Designing a minibinder against an SCP2 domain-containing protein

The target is an SCP2 domain-containing protein from Actinomycetota.

Target sequence: MSKWLSQEWLDETRKMAEGQPDRPGASARMQYVVTGAPDGDIEYYWVLENGKILESQLGRLDDAEVTLTTGYDDAMKIQKGELDANAAFMQGKVKVTGNMAKVMSLLPITNSPEYKQLQAEISAITEF

Starting minibinder, the first baseline: MSKEEKINEIIEEALKLLENVPGFAKYKEEIREEIKKMPVEEQKELAFILLEMLYEFDPENRKRIRELLRKLREIQ

Computed backbone of the complex, before any changes:
């Protein structure tokens, strides 16, 4: 069990994601912002290459192509599987700034059976 | 028509429907260009995902969206 959105959680989830299928051309430099967490906003980023997470770190990525911003409670519901990520996206609960087309190009990954299984496994090891 | 051309026609229909979703309309051209870079099977997967999202979001167009989903399933 690792605390949600800690560096340890980011490291463990990146390691768990190593088994995901290769996705040629699915590369992005993505900033995440979770607002309104108990101790303040949490910033972290992913560097994706061909569907694999090369980097997963707390902090800011200077050359991020896109930023995804979500409120703490909504982000928690998404992580727990209580709020569908696509629905949250369409409802404006996930704010996208920057390269929207890059986010759209990643949807086949985030909607795949392999990714959904991974999210269930991540939720199971997450301490909320 | 080739497999890719059939998928592209359905993607264009989905992009037209996305124009009604706040925050998407101004990115239509960028999204189209990015989709073309994807492998054909991923383009097909994306088309399914977009249409399913639109089905839930846009009840007025559900009949049309269901028809597009059926056409997409038949593409091999």

Everything below, the structures and the binding outcomes alike, is computed rather than measured, and could be wrong.

1. Would combining Y27E, E45D, L50Q and F57W disrupt binding to the target? In the baseline, Y27 sits in a binder loop against the target's M100. The other three sit on the binder's third helix: E45 forms a salt bridge with the target's R23 and rests on P108, L50 touches M104, and F57 touches M90. Yes, binding is predicted to be badly disrupted, so the baseline stays. The model finds no placement it trusts, which leaves no new contacts to read. Two of the substitutions put polar or charged groups where the binder had met methionines, a plausible handicap, but four changes made together can't be judged one by one.

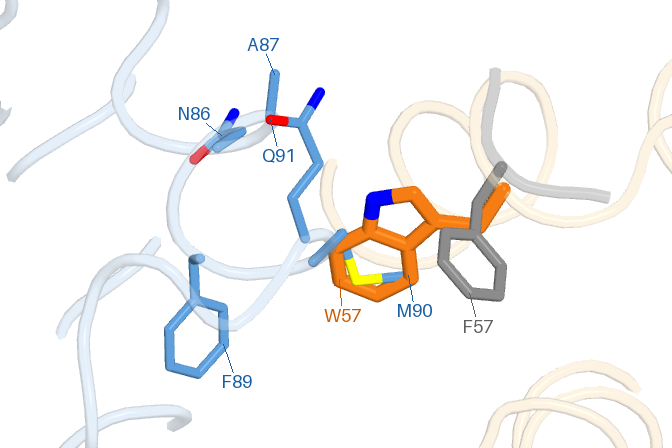
Close-up of F57W laid onto the earlier design's pose, near N86, F89 and M90 of the target, with the old side chain in gray, the new one in orange and the target's residues in blue. Only one of the repeated predictions is pictured each time, with dashes for its possible hydrogen bonds; the text goes by what most predictions agree on, which may be fewer bonds.

2. I'm tempted to drop M53F from the panel. Would that mean missing a better binder? M53 lies on the binder's third helix, where it nestles among the target's N86, F89 and M90. No, drop it; binding is predicted to decline sharply, and M53 stays in the baseline. The phenylalanine variant has no dependable pose, so its contacts can't be compared. Methionine and phenylalanine are both hydrophobic, so loss of greasy character doesn't account for the result, and the cause stays open.

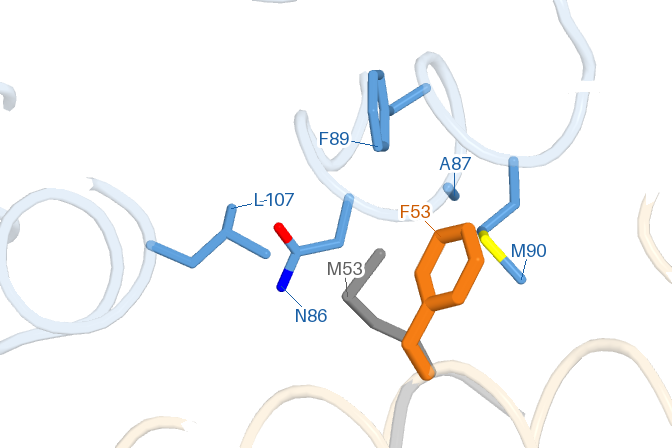
Close-up of M53F laid onto the earlier design's pose, with N86, F89 and M90 of the target.

3. If we introduced Y27F, should we expect the binder to improve? This substitution removes only the hydroxyl from the loop tyrosine that rests on the target's M100. No, expect no meaningful change; the prediction is about level with the baseline, which keeps Y27. The new F27 still covers M100. The likely reading is that the aromatic ring does the work here and the hydroxyl adds little.

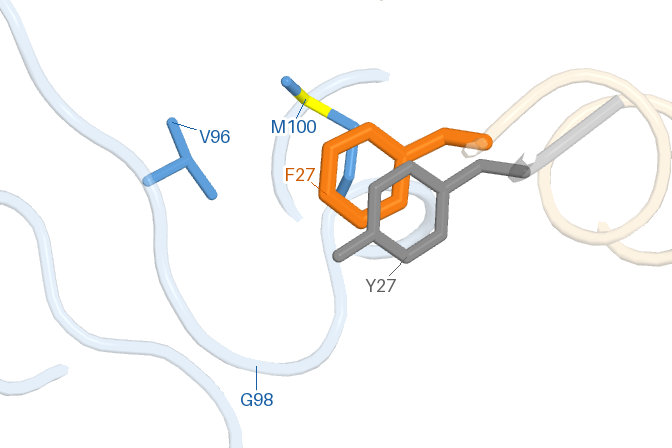
Close-up of Y27F, with V96, G98 and M100 of the target.

4. Is binding to the target enhanced by the F24S variant? F24 sits in the same binder loop, and its ring meets three hydrophobic target residues: F89, M90 and M104. No, binding is predicted to be diminished, and F24 stays. The model can't place the serine variant reliably, so there are no new contacts to report. Serine is small and polar, and it probably can't fill the space a phenylalanine occupies among such greasy neighbors.

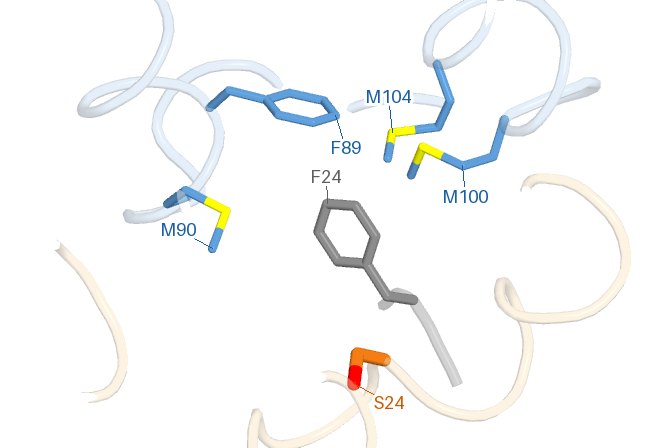
Close-up of F24S laid onto the earlier design's pose, with F89, M90, M100 and M104 of the target.

5. Is binding gained or reduced with I31L? I31 is on the binder's second helix, against the target's A101 and M104. Gained, according to the prediction, and L31 is carried forward into a new baseline. The leucine keeps both contacts and adds S105. Elsewhere, the binder's L18 now reaches M104 and Y27 hydrogen-bonds to the backbone of G98, while V21 gives up M90 and F24 gives up F89 and M90. Leucine is the same size as isoleucine but branches differently, which may let it spread over this patch a little better.

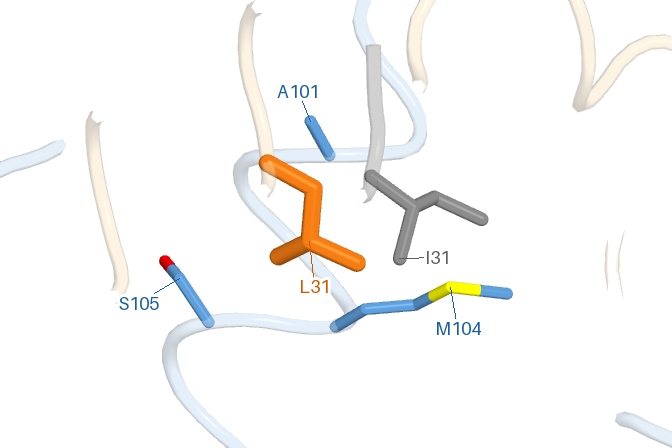
Close-up of I31L, with A101, M104 and S105 of the target.

6. With respect to the target, would you kindly let me know whether the L31S variant is predicted to be an improvement on the running best? The leucine now at position 31 touches the target's A101, M104 and S105. No, it is a step backward, and L31 stays. Serine holds on to A101 alone. Nearby, the binder's E30 loses its hydrogen bond to N99 and its contact with A101, though L18, V21 and F24 pick up some hydrophobic contacts. The likely reason is that a short polar side chain gives up most of the greasy surface that leucine offers to M104.

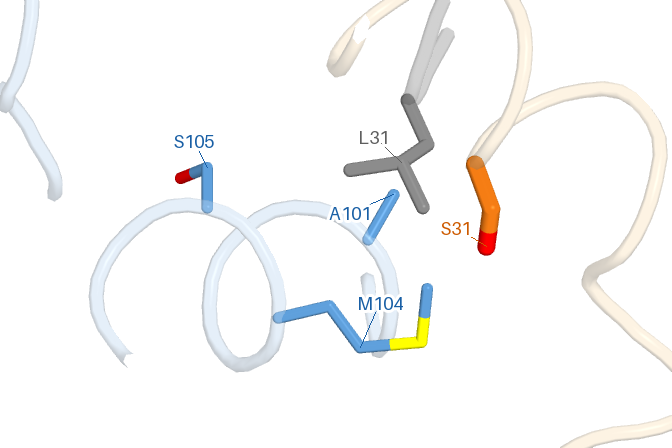
Close-up of L31S, with A101, M104 and S105 of the target.

7. Would E30L disrupt binding to the target? E30 is the neighbor of L31 on the binder's second helix, and in the baseline it hydrogen-bonds to the target's N99 and rests on A101. Yes, the prediction is a severe loss, and E30 is kept. The leucine makes only glancing contact with N99 and A101, and the binder's L18 comes away from M104. Leucine can't form a side-chain hydrogen bond, so it probably offers N99 a poor replacement for the glutamate.

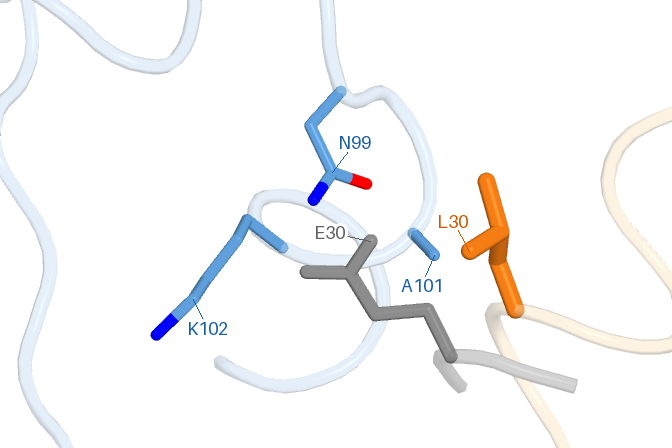
Close-up of E30L, with N99, A101 and K102 of the target.

8. I'm tempted to drop the variant carrying F24M, Y27H, E45H and M53Y from the panel. Would that mean missing a better binder? At this stage F24 touches the target's M100 and M104, and Y27 hydrogen-bonds to the backbone of G98 while packing along G98 to A101. On the third helix, E45 rests on P108, and M53 sits among N86, F89 and M90. No, drop it; binding is predicted to fall a long way, and none of the four is kept. With no trustworthy pose, the model shows nothing of what the new side chains do. Four contact positions change at once, so the blame can't be assigned.

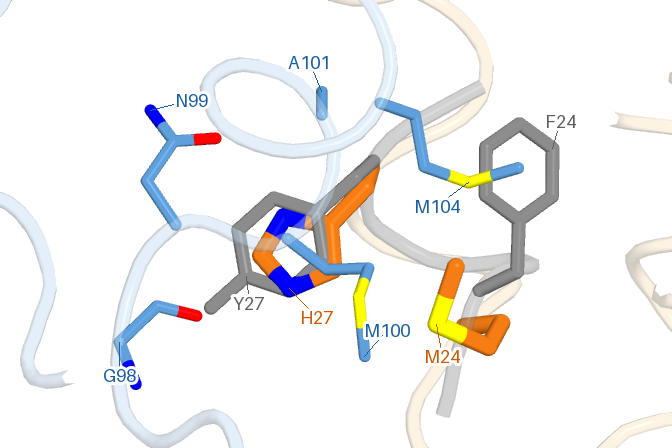
Close-up of Y27H and F24M, with G98, M100, A101 and M104 of the target.

9. If we introduced G23R, should we expect the binder to improve? G23 sits in the binder loop just before F24 and has no steady contact with the target. Yes, improvement is expected, and R23 joins the baseline. The arginine side chain hydrogen-bonds to the backbone of the target's F89 and V94 and packs on M100. F24 regains F89 and M90, while Y27 loses its hydrogen bond to G98. A long side chain that can form hydrogen bonds probably pays off here because glycine left this stretch of target untouched.

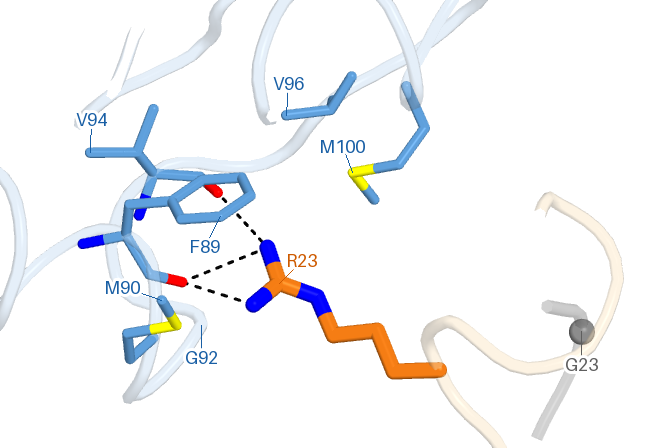
Close-up of G23R, with F89, V94 and M100 of the target.

10. Is binding to the target enhanced by the R23Y variant? The binder's R23 is now the loop residue that hydrogen-bonds to the backbone of F89 and V94 and covers M100. No, binding is predicted to be greatly diminished, so the arginine stays. On paper the tyrosine looks busy: it packs on the target's G92 and M100 and hydrogen-bonds to the backbone of V94 and V96. It does lose the link to F89, and the binder's L18 and F24 both let go of M104. Still, the contacts don't really explain so large a drop.

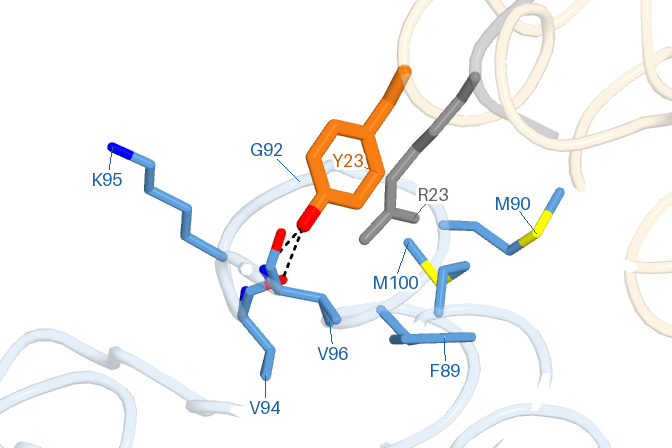
Close-up of R23Y, with F89, G92, V94, V96 and M100 of the target.

11. Is binding gained or reduced with Y27F, now that the binder carries L31 and R23? In this baseline Y27 simply packs on the target's M100. Neither; it is predicted to be about the same, and Y27 stays for now. F27 makes the same contact with M100. With the earlier hydrogen bond to G98 already gone, the hydroxyl has no visible job to lose, which fits the even result.

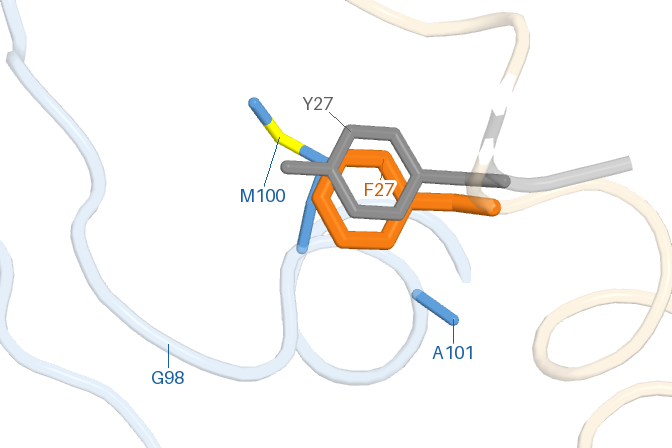
Close-up of Y27F in the newer baseline, with G98, M100 and A101 of the target.

12. With respect to the target, would you kindly let me know whether the L50W variant is predicted to be an improvement on the running best? L50, on the binder's third helix, only grazes the target's M104. No, it is a large step backward, and L50 remains. Oddly, the tryptophan makes more contact, packing on M104 and hydrogen-bonding to its backbone, and the binder's E45 regains its salt bridge with the target's R23. The binder's own R23 loses its hydrogen bond to V94. Tryptophan is much bulkier than leucine, so it may cost more to accommodate than its contacts return, though the model doesn't show this directly.

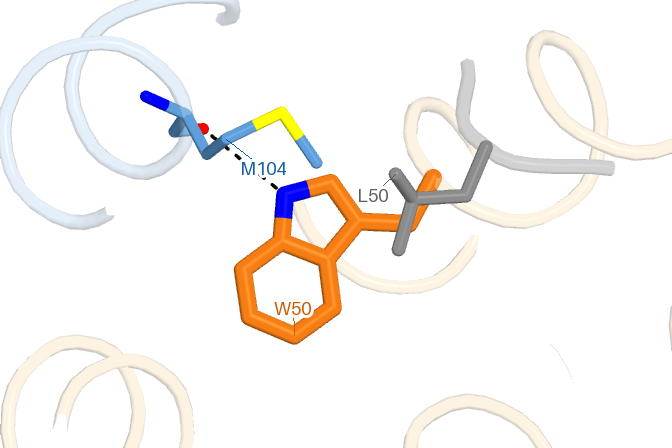
Close-up of L50W, with M104 of the target.

13. Would E42D disrupt binding to the target? E42 is on the binder's third helix and forms a salt bridge with the target's R23. No, binding looks undisturbed in the prediction, and E42 stays in the baseline. The aspartate keeps the salt bridge and also touches P108, while the binder's L18 and P39 each lose a contact. Both side chains carry a negative charge, which is probably what matters opposite an arginine.

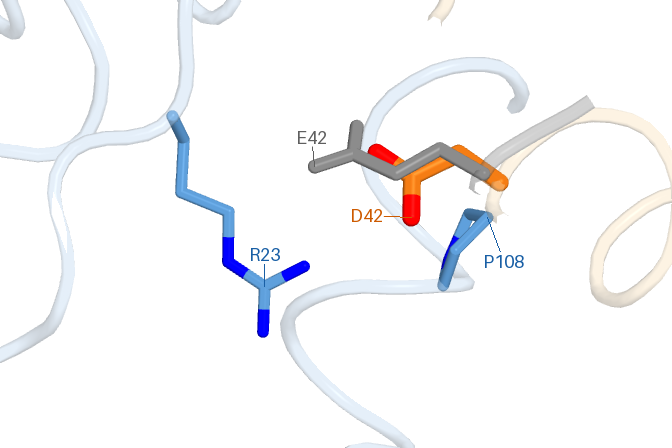
Close-up of E42D, with R23 and P108 of the target.

14. I'm tempted to drop the variant carrying N20G, F24M, E30Q and F57Y from the panel. Would that mean missing a better binder? N20, near the end of the binder's first helix, has no steady contact. F24 packs on the target's F89, M90, M100 and M104, E30 grazes N99 and A101, and F57 grazes M90. No, drop it; binding is predicted to decline heavily, and all four original residues stay. M24 keeps every contact but M100, Q30 still only skims the target, and Y57 actually gains A87 and M90. The listed contacts change too little to explain the size of the loss, and the four substitutions can't be separated.

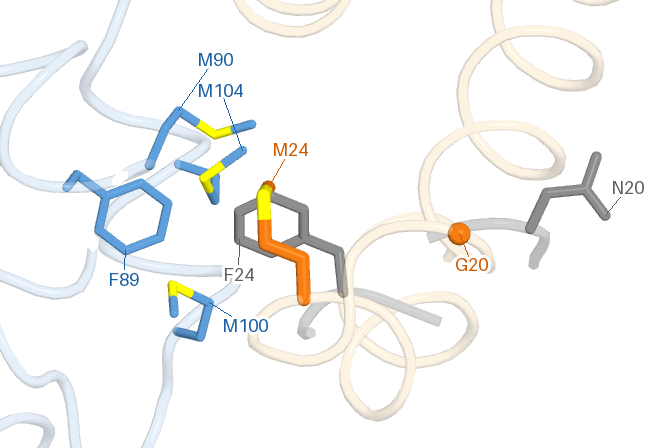
Close-up of F24M and N20G, with F89, M90, M100 and M104 of the target.

15. If we introduced K26E, Y27F, M53Y and F57Y together, should we expect the binder to improve? K26 is a loop residue with no steady contact, Y27 packs on the target's M100, M53 on M90, and F57 only brushes M90. Yes, improvement is expected, and all four move into the baseline. F27 and Y53 keep their predecessors' contacts, while E26 and Y57 have no steady ones. The binder's M38, E42 and L46 gain contacts with S105, P108 and L107, and its K37 no longer sits close to the target's like-charged K102, which may help. Y27F alone was neutral in this same background, so the gain probably needs at least one of the others, but which one is unknown.

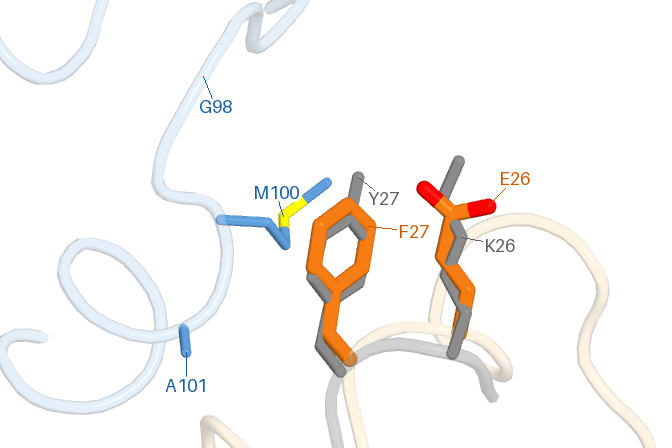
Close-up of Y27F and K26E, with G98, M100 and A101 of the target.

16. Is binding to the target enhanced by the variant with F24R, E42K, E45V and L46V? F24 packs on the target's F89, M90, M100 and M104. On the third helix, E42 pairs with the target's R23 and touches P108, E45 touches P108 and hydrogen-bonds to N111, and L46 covers L107 and P108. No, binding is predicted to be much diminished, and the baseline is unchanged. The pose is too uncertain to show new contacts. Placing a lysine where a glutamate had faced an arginine invites charge repulsion, but that is only one of four changes.

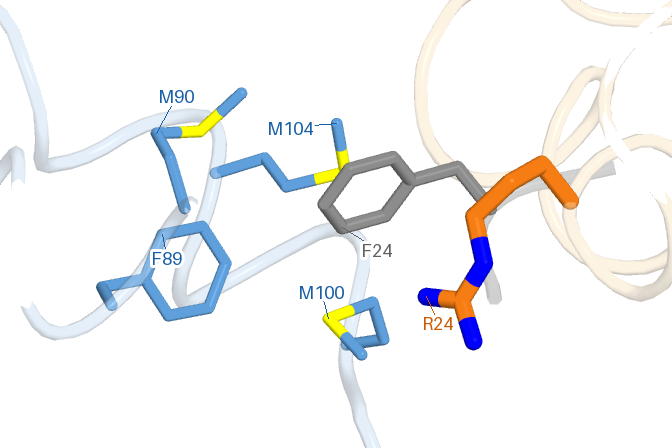
Close-up of F24R laid onto the earlier design's pose, with F89, M90, M100 and M104 of the target.

17. Is binding gained or reduced with N8E, R23Y, E42V and L46Y combined? N8, on the binder's first helix, has no steady contact. The binder's R23 hydrogen-bonds to the backbone of F89 and V94 and packs on F89 and M100, E42 holds its salt bridge with the target's R23, and L46 sits on L107 and P108. Reduced, and by a wide margin in the prediction, so nothing is carried forward. The model settles on no reliable pose. R23Y was already costly by itself, which may account for part of the loss, but the shares of the other three remain unknown.

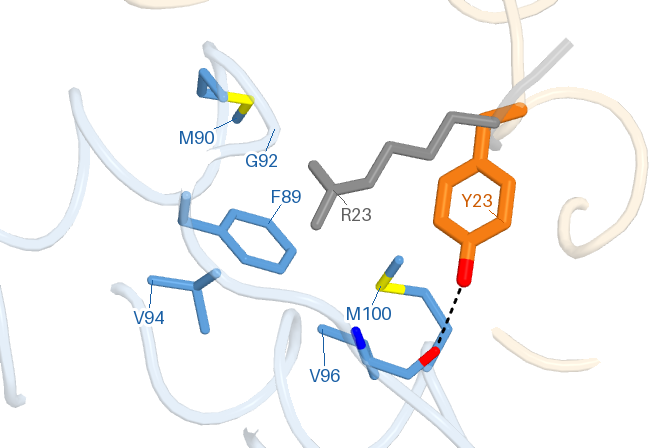
Close-up of R23Y from the four-substitution variant, with F89, G92, V94 and M100 of the target.

18. With respect to the target, would you kindly let me know whether the variant with K3E, R23Y, E42V and Y53M is predicted to be an improvement on the running best? K3, on the first helix, has no steady contact. The binder's R23 and E42 hold the hydrogen bonds and salt bridge just described, and Y53 packs on the target's M90. No, it is a large step backward, and the baseline holds. Y23 finds several partners, including the backbone of V94 and V96, and M53 reaches N86 and M90, but V42 touches nothing steadily. The salt bridge from the binder's E34 to K102 and the hydrogen bond from E45 to N111 also disappear. Losing charged and polar pairings is a plausible reason, though the substitutions can't be told apart.

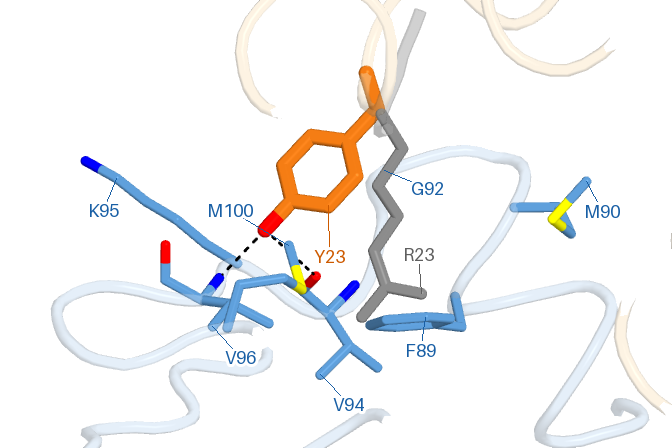
Close-up of R23Y from the variant that also carries K3E, E42V and Y53M, with F89, V94, V96 and M100 of the target.

19. Would I49K disrupt binding to the target? I49 is on the binder's third helix, packed against the target's L107 and N111. Yes, binding is predicted to be severely disrupted, and I49 stays. The model gives no reliable position for the lysine variant, so its contacts are unknown. A charged side chain is probably a poor stand-in for a greasy one beside L107.

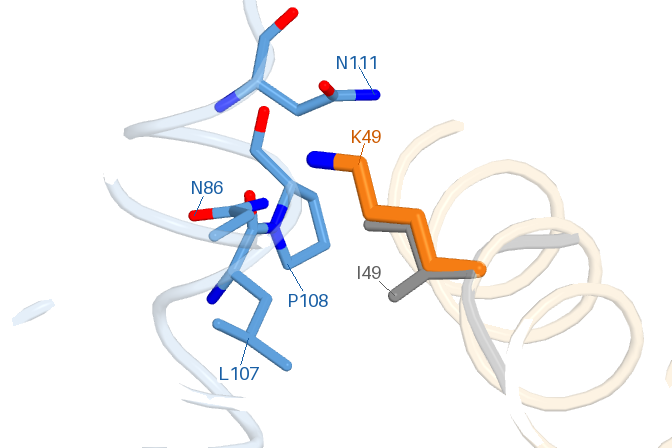
Close-up of I49K laid onto the earlier design's pose, with L107, P108 and N111 of the target.

The overall best is therefore the baseline from the fifteenth variant. It carries G23R, K26E, Y27F, I31L, M53Y and F57Y, and is predicted to bind far better than the starting design.

Final minibinder: MSKEEKINEIIEEALKLLENVPRFAEFKEELREEIKKMPVEEQKELAFILLEYLYEYDPENRKRIRELLRKLREIQ

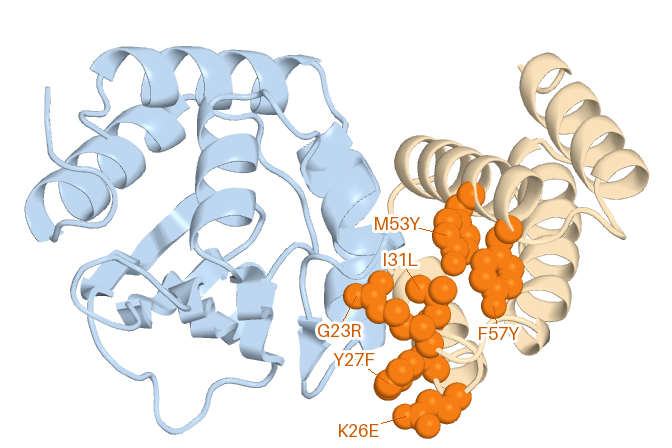
The whole final complex, with the target in pale blue, the binder in pale orange and the side chains that differ from the start as orange spheres.

What does this target want from a binder? The predictions favor a greasy core with polar anchors around it. In the loop after the first helix, position 24 should stay a phenylalanine facing F89, M90, M100 and M104 of the target: serine alone weakens binding, and methionine and arginine appear only in losing combinations. Position 27 wants an aromatic ring over M100, with or without the hydroxyl. Position 31 favors leucine over isoleucine, and both over serine.

At position 23, arginine is favored over both glycine and tyrosine, and the tyrosine result warns that a long list of contacts doesn't guarantee a better prediction. On the second helix, glutamate at position 30 is much preferred to leucine.

On the third helix, position 42 needs a negative charge opposite the target's R23, and aspartate serves about as well as glutamate. Position 49 should stay hydrophobic beside L107, and position 50 should not take a tryptophan. Leucine at 46 and glutamate at 45 look worth keeping, but their replacements were only tried in groups. Position 53 is subtler: phenylalanine alone fares badly in the starting design, yet tyrosine is part of a winning set, so its own value is unsettled.

The things to avoid are charge in the greasy patches, small polar residues in place of large hydrophobic ones, and the loss of the acid that faces the target's R23.